The target is a salivary secreted peptide from Obtectomera: MYRTTLVVLLAVFLCTKGEHLQVGTSMNNELIYTENVKLSAVPLTTRTKNVFFNGNDTRVIKGIWAIDMDNSKAKATVTSGGVGFTFTNLKIKSKRGDGLNFQVQIFA

The starting binder is a nanobody, numbered sequentially along its chain: QLQLVESGGGLVQAGGSLRLSCTASGSSSSMGWFRQGPGKEREFVAYISFRSGSTYYADSVKGRFTISRDNAKNTLYLQMNSLKSEDTAVYYCAASAGGNYGSLVWGKGTRVTVSS

This is the structural model for those sequences.
């Protein structure tokens, strides 16, 4: 099955536009945080969402995945912190006229 | 219960400086500053780890803003230098209150207006 490791995301990659965020690794790490980001489309407008994760100054992030569930051209980026830090901020931004439907996963 | 009170906001000309303060009424493991500009989402500004003393900044403020902490007064500071009109926002103090990951306690905010 393609869903237990990085290999699962490679299989999904064949069916998507490749706009996922995938940094670090989930291998041998615990999924410690999940957040779903869903924003409706608004005509002529980009949609933006910031996701801030706090590991309570103790859990070091090993992997960050932001998976585009709608196969859109939206982009997710790490704007601060990230792998190797105990926190991260992600910015998820749609194309004009599109909504957002992402799942964010943090591994530590 | 942890409560956060910000102060030090105001009106300042571009290129000027302000110092924000946030006093906490309880314990926390880390604290940070966030801001919300007109018509924008709240965004990350700066973060300090109490364990390591390490500081982290958003790219838009790096080199201009300095986060610091006074443990004796249980107070977090944000020194803001070389202010730009883009820094106009309500600034919020936030702290980790323990418990579930990702949980933050927020202050009421303090308004900063940078005029050109």
């Amino acid at each position: 099955m393609y869903r237990t490791t990085l290999v699962v995301l490679l299989a999904v990659f064949l069916c998507t536009k490749g706009e996922h965020l995938q940094v670090g690794t989930s291998m041998n790490n615990e999924l410690i945080y999940t957040e779903n980001v869903k924003l409706s489309a608004v005509p002529l407008t980009t949609r933006t969402k910031n996701v801030f994760f706090n590991g309570n100054d103790t859990r070091v992030i090993k992997g960050i995945w932001a998976i585009d569930m709608d196969n859109s051209k939206a982009k997710a980026t790490v704007t601060s912190g990230g792998v190797g830090f105990t926190f991260t901020n992600l910015k998820i931004k749609s194309k004009r006229g599109d909504g957002l439907n992402f799942q964010v996963q943090i591994f530590a | 219960q942890l409560q956060l009170v910000e102060s030090g906001g105001g009106l300042v000309q571009a290129g000027g400086s302000l110092r924000l303060s946030c006093t906490a009424s309880g314990s926390s493991s880390s604290m940070g500053w966030f801001r919300q500009g007109p018509g924008k989402e709240r965004e990350f500004v700066a973060y300090i780890s109490f364990r390591s003393g390490s500081t982290y900044y958003a790219d838009s403020v790096k080199g201009r803003f300095t986060i610091s902490r006074d443990n004796a007064k249980n107070t977090l500071y944000l020194q803001m230098n070389s202010l730009k009109s883009e820094d106009t926002a309500v600034y919020y103090c936030a702290a980790s209150a323990g418990g579930n990951y990702g949980s933050l306690v927020w202050g009421k905010g303090t308004r900063v207006t940078v005029s050109s």

All structures here are computed, so every effect on binding is a prediction rather than a measurement.

## S96N+G102N

Would S96N+G102N bind better or worse than the starting design? Neither; it is predicted to bind about as well. The binder's Asn102 keeps the backbone hydrogen bond to target Asn54 and adds contacts with Tyr33, Phe52 and Phe53, but its Asn96 loses serine's hydrogen bonds to target Asn54 and Asn56. Gains and losses may cancel, and the start remains the current lead.

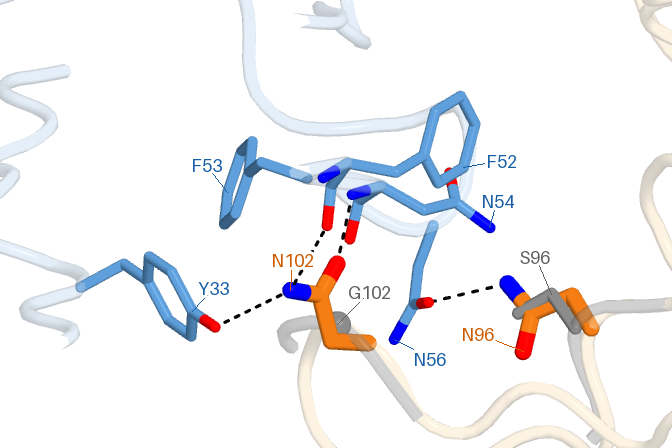
S96N+G102N, with old side chains gray, new ones orange, and target Tyr33, Phe52, Phe53, Asn54 and Asn56 blue. Here and below, any dashes link polar atoms that lie close in one sampled model; the discussion ignores those that don't recur across predictions.

## R51G

Would R51G be preferred over the current lead? No, the lead is predicted to bind better. The binder's Arg51 hydrogen-bonds through its backbone to target Asp57, whereas the variant cannot be placed reliably. Glycine still has that backbone, so added flexibility or the missing side chain may be responsible.

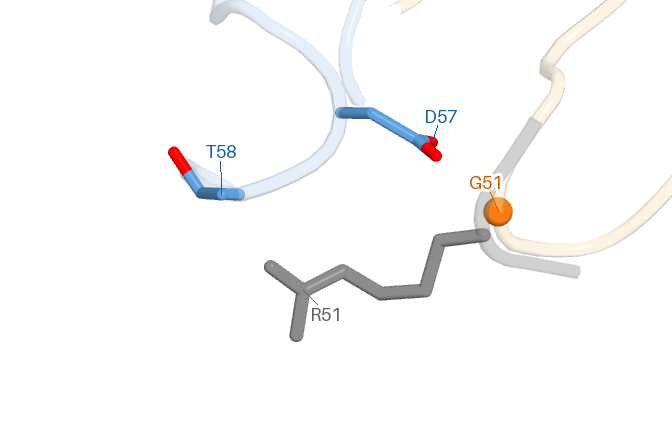
R51G with target Asp57 and Thr58.

## Y47L

Is Y47L bad news for binding? Yes, predicted binding weakens. The binder's Tyr47 rests against target Phe52 and Phe87 and hydrogen-bonds to Asn54. Leucine offers neither ring nor hydroxyl, which may explain why no dependable pose emerges.

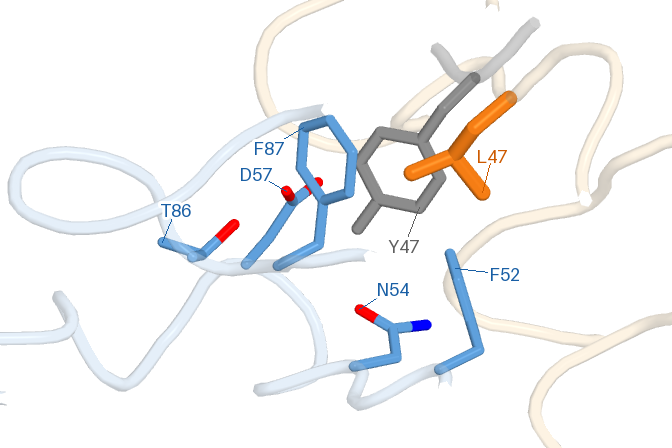
Y47L with target Phe52, Asn54 and Phe87.

## N100E

Which binds more strongly, N100E or the current lead? The lead does, by prediction. The binder's Asn100 only grazes target Asn56, yet glutamate leaves the pose uncertain. So faint a contact does not explain the loss.

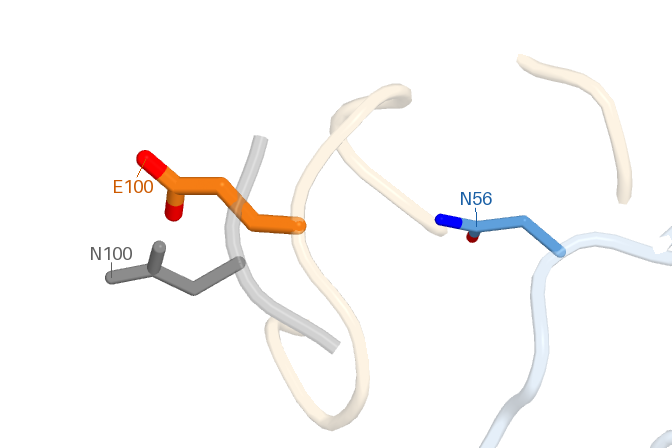
N100E with target Asn56.

## S30R

Would S30R bind better or worse than the current lead? It is expected to bind worse. The binder's Ser30 just brushes target Asn54, and the variant has no convincing placement. Arginine may be too bulky here.

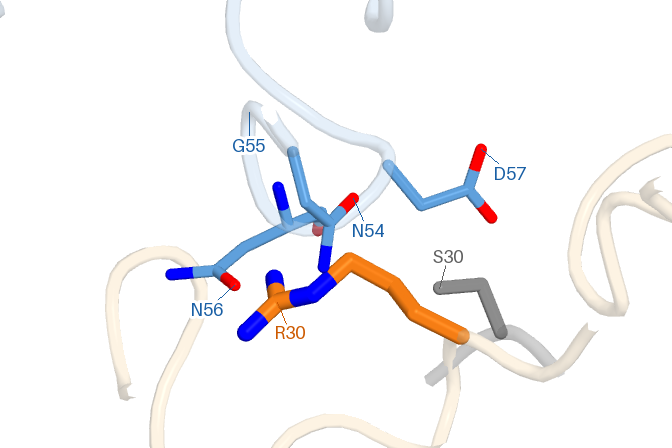
S30R laid onto the earlier pose, with target Asn54 through Asp57.

## G102Y+L104Q

Would G102Y+L104Q be preferred for engaging the target? Yes, it is predicted to bind better and becomes the current lead. Where binder Gly102 makes a backbone hydrogen bond to target Asn54, tyrosine lies against target Ile32, Phe53, Gly55, Asn56 and Arg59, hydrogen-bonding to the last. Binder Gln104 keeps leucine's packing against target Phe52 and adds a hydrogen bond to Asn54. Both the broad ring and the polar amide could help; this variant cannot separate them.

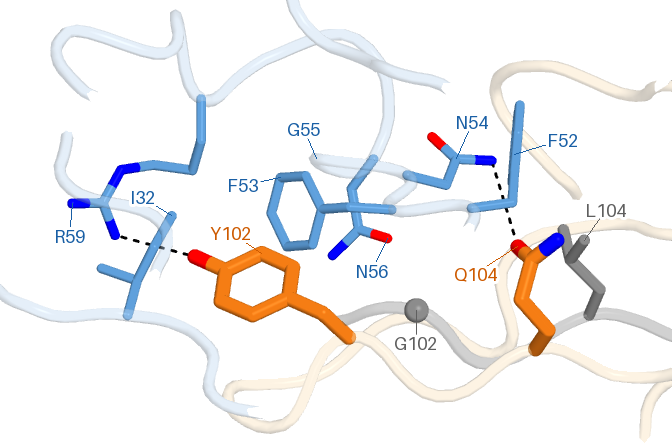
G102Y+L104Q with target Ile32, Phe52 through Asn56, and Arg59.

## Y56P

Does Y56P harm binding? Yes, the predicted loss is large. The binder's Tyr56 nestles against target Phe85 and Phe87, and with proline no trustworthy pose remains. Proline removes the aromatic surface and may also distort the backbone.

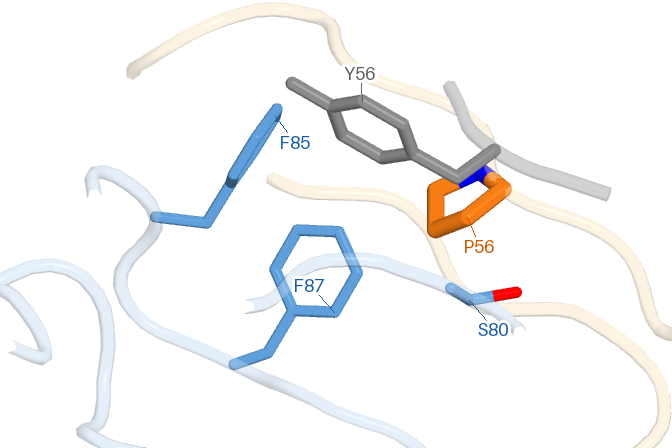
Y56P with target Ser80, Phe85 and Phe87.

## R51L

How does R51L rank against the current lead? The lead is predicted to bind more strongly. Binder Leu51 still touches target Asp57 but lacks Arg51's hydrogen bonds to it. Bonds gained elsewhere with target Asn54 apparently do not compensate, suggesting that this acidic loop suits a long, polar partner.

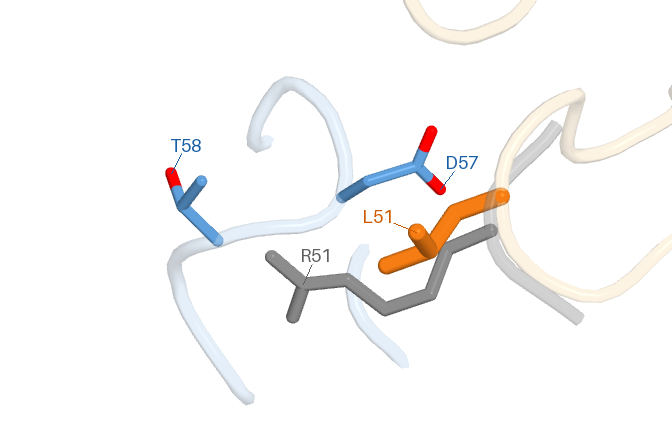
R51L with target Asp57 and Thr58.

## G99M

Would G99M bind better or worse than the current lead? Worse, in the model. Glycine and methionine alike scarcely reach target Asn56, but the surroundings shift: binder Gly98 gains a hydrogen bond, while binder Phe50, Ser96 and Tyr102 lose theirs to target Asp57, Asn56 and Arg59, respectively. Glycine may permit a better-fitting loop shape.

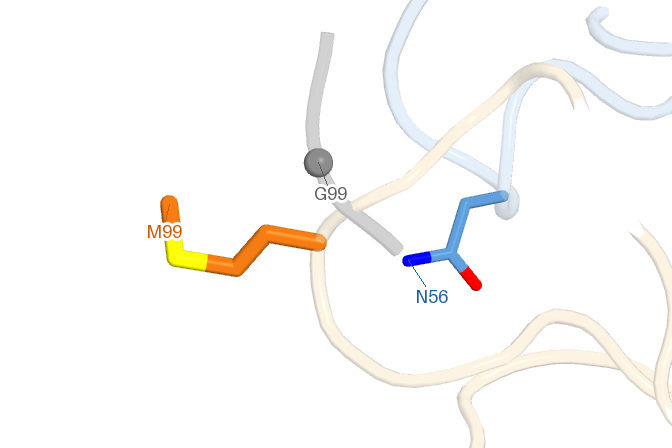
G99M with target Asn56.

## Y102S

Would Y102S be preferred over the current lead? No, the lead has better computed binding. The binder's Tyr102 spans the target patch around Ile32, Phe53 and Arg59, whereas serine holds no lasting contact. This single substitution supports a role for the large ring.

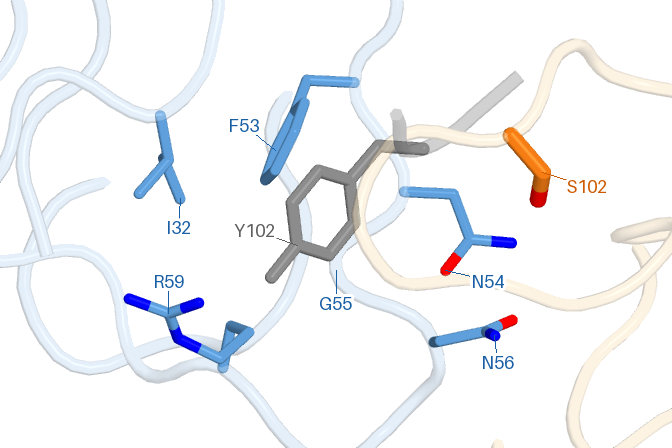
Y102S with target Ile32, Phe53 through Asn56, and Arg59.

## S49R+Y102T

Is S49R+Y102T bad news for binding? Yes, it is predicted to bind far worse. It replaces both binder Ser49, which hydrogen-bonds to target Asp57, and the widely packed Tyr102, leaving no reliable pose. Crowding by arginine may compound the loss of the ring, but their shares are unknown.

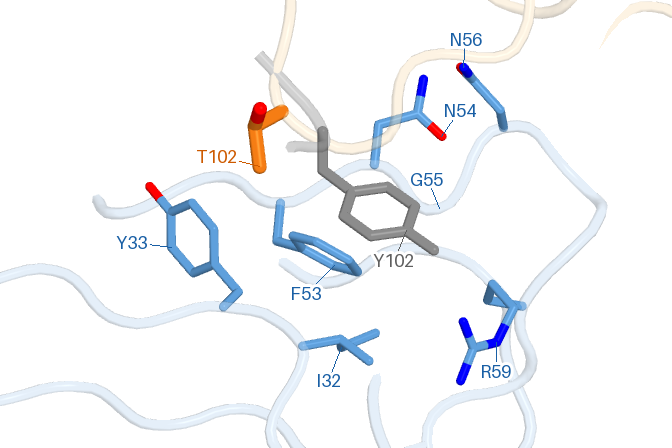
Y102T with target Ile32, Tyr33, Phe53 through Asn56, and Arg59.

## S49T

Which binds more strongly, S49T or the current lead? The variant is predicted to be stronger and becomes the lead. Binder Thr49 trades serine's hydrogen bond to target Asp57 for packing against it. Binder Tyr47 and the Ser30 backbone gain hydrogen bonds around target Asn54 and Asn56, while some others there disappear. The extra methyl group may seat this target loop more snugly.

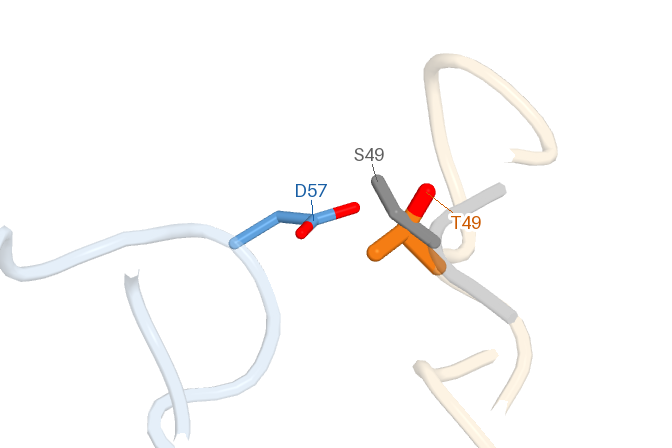
S49T with target Asp57.

## Q104L

Would Q104L bind better or worse than the current lead? Neither; predicted binding is about the same, and glutamine stays. Binder Gln104 presses against target Phe52 and Asn54 and hydrogen-bonds to the latter, while leucine only skims both. Those contacts seem dispensable, which points to binder Tyr102 as the likelier source of the earlier paired gain.

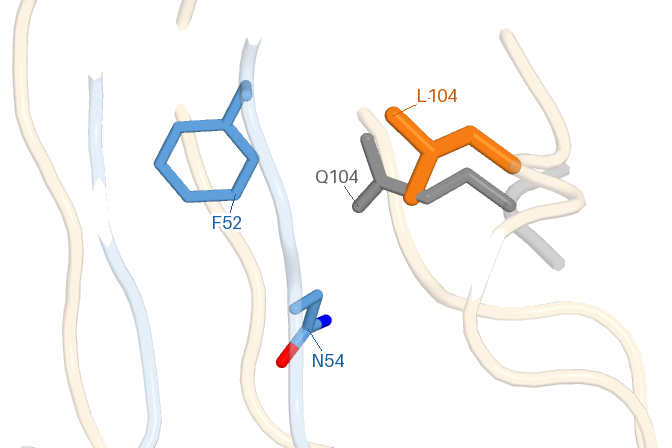
Q104L with target Phe52 and Asn54.

## S30T+G98R

Would S30T+G98R be preferred for engaging the target? No, the current lead is expected to bind far better. Binder Ser30 bonds through its backbone to target Asn54 and Asn56, and binder Gly98 lightly touches that same Asn56. The variant has no well-defined pose; either larger side chain could disturb this close approach.

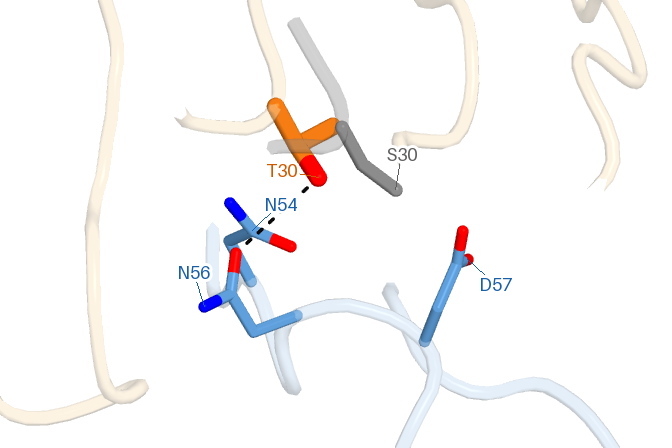
S30T with target Asn54, Asn56 and Asp57.

## Y101G

Does Y101G harm binding? No, predicted binding improves, and this variant becomes the current lead. Binder Tyr101 lies against target Phe53 and Gly55, whereas glycine merely brushes target Tyr33. Lost contacts do not explain a gain, though a freer binder loop might accommodate its neighboring Tyr102 better.

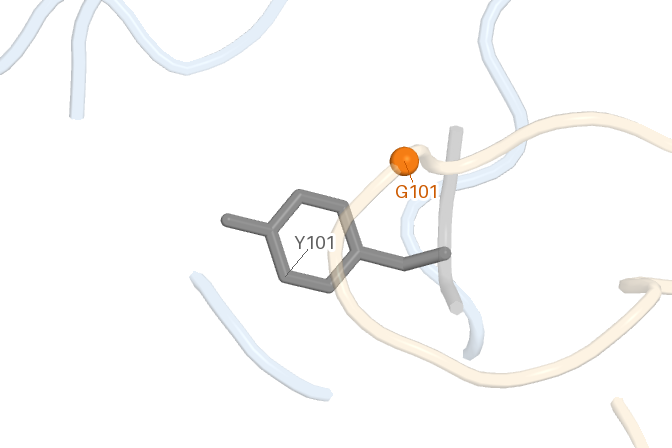
Y101G, with the old binder laid onto the new pose and no target residue near enough to draw.

## N100E beside Gly101

How does N100E rank against this newer lead? They look equivalent in the prediction, so asparagine stays. Binder Asn100 now has no consistent contact, and glutamate hardly reaches target Ile32. The earlier penalty is gone, suggesting that a substitution's effect depends on its surroundings.

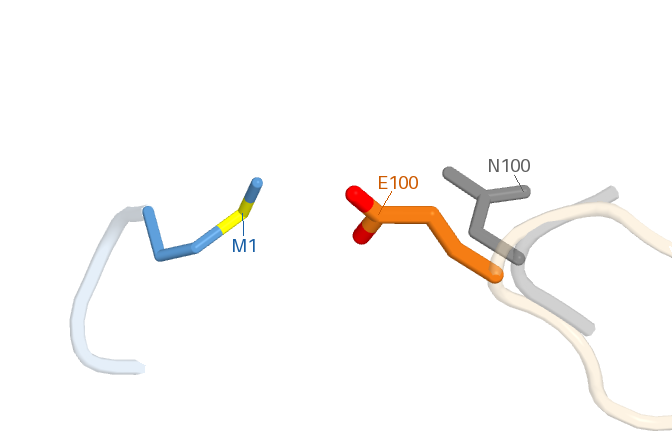
N100E with target Met1.

## S29R+Y47N

Would S29R+Y47N bind better or worse than the current lead? It is predicted to bind far worse, in a different pose. Binder Arg29 exchanges serine's hydrogen bond to target Asn56 for a salt bridge with Asp57. Binder Asn47 meets target Val60 and the Gly84 backbone in place of tyrosine's partners, Phe52, Asn54 and Phe87. Losing the ring is a plausible cause, as with Y47L, but arginine may contribute.

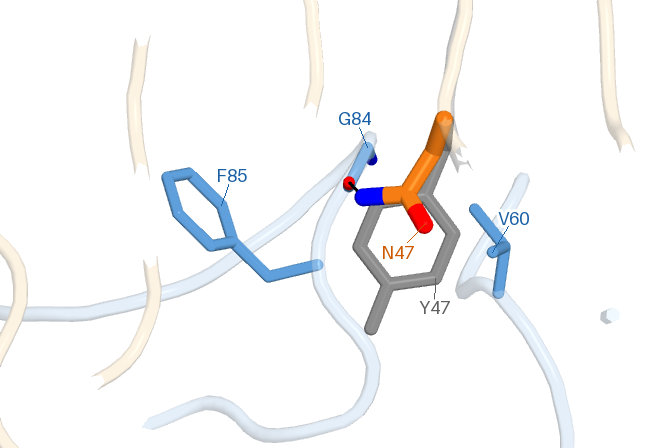
Y47N, with the old binder laid onto the new pose, near target Val60, Gly84 and Phe85.

## What the target wants

The best design carries S49T+Y101G+G102Y+L104Q: QLQLVESGGGLVQAGGSLRLSCTASGSSSSMGWFRQGPGKEREFVAYITFRSGSTYYADSVKGRFTISRDNAKNTLYLQMNSLKSEDTAVYYCAASAGGNGYSQVWGKGTRVTVSS

It is predicted to bind far better than the start, with moderate confidence in the modeled interface.

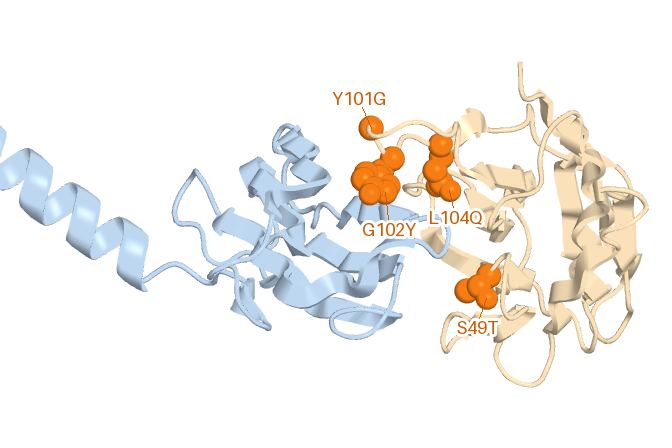
The final complex, with the target pale blue, the binder pale orange and side chains that differ from the start as orange spheres.

The predictions favor aromatic side chains against the target's aromatic patches: binder Tyr47 on target Phe52 and Phe87, binder Tyr56 on target Phe85 and Phe87, and binder Tyr102 on target Ile32, Tyr33 and Phe53. Binder Phe34 and Phe44 also meet target Phe52, and binder Glu41 forms a salt bridge with target Lys49, though no variant tests them.

Facing the polar target stretch from Asn54 to Asp57, the models favor a binder with small Ser30, compact Thr49 and long, polar Arg51. They prefer glycine at binder positions 99 and 101 and accept glutamine or leucine at 104. They argue against replacing the binder's tyrosines at 47, 56 and 102, swapping its Arg51 for glycine or leucine, or putting long side chains at its positions 30 and 99.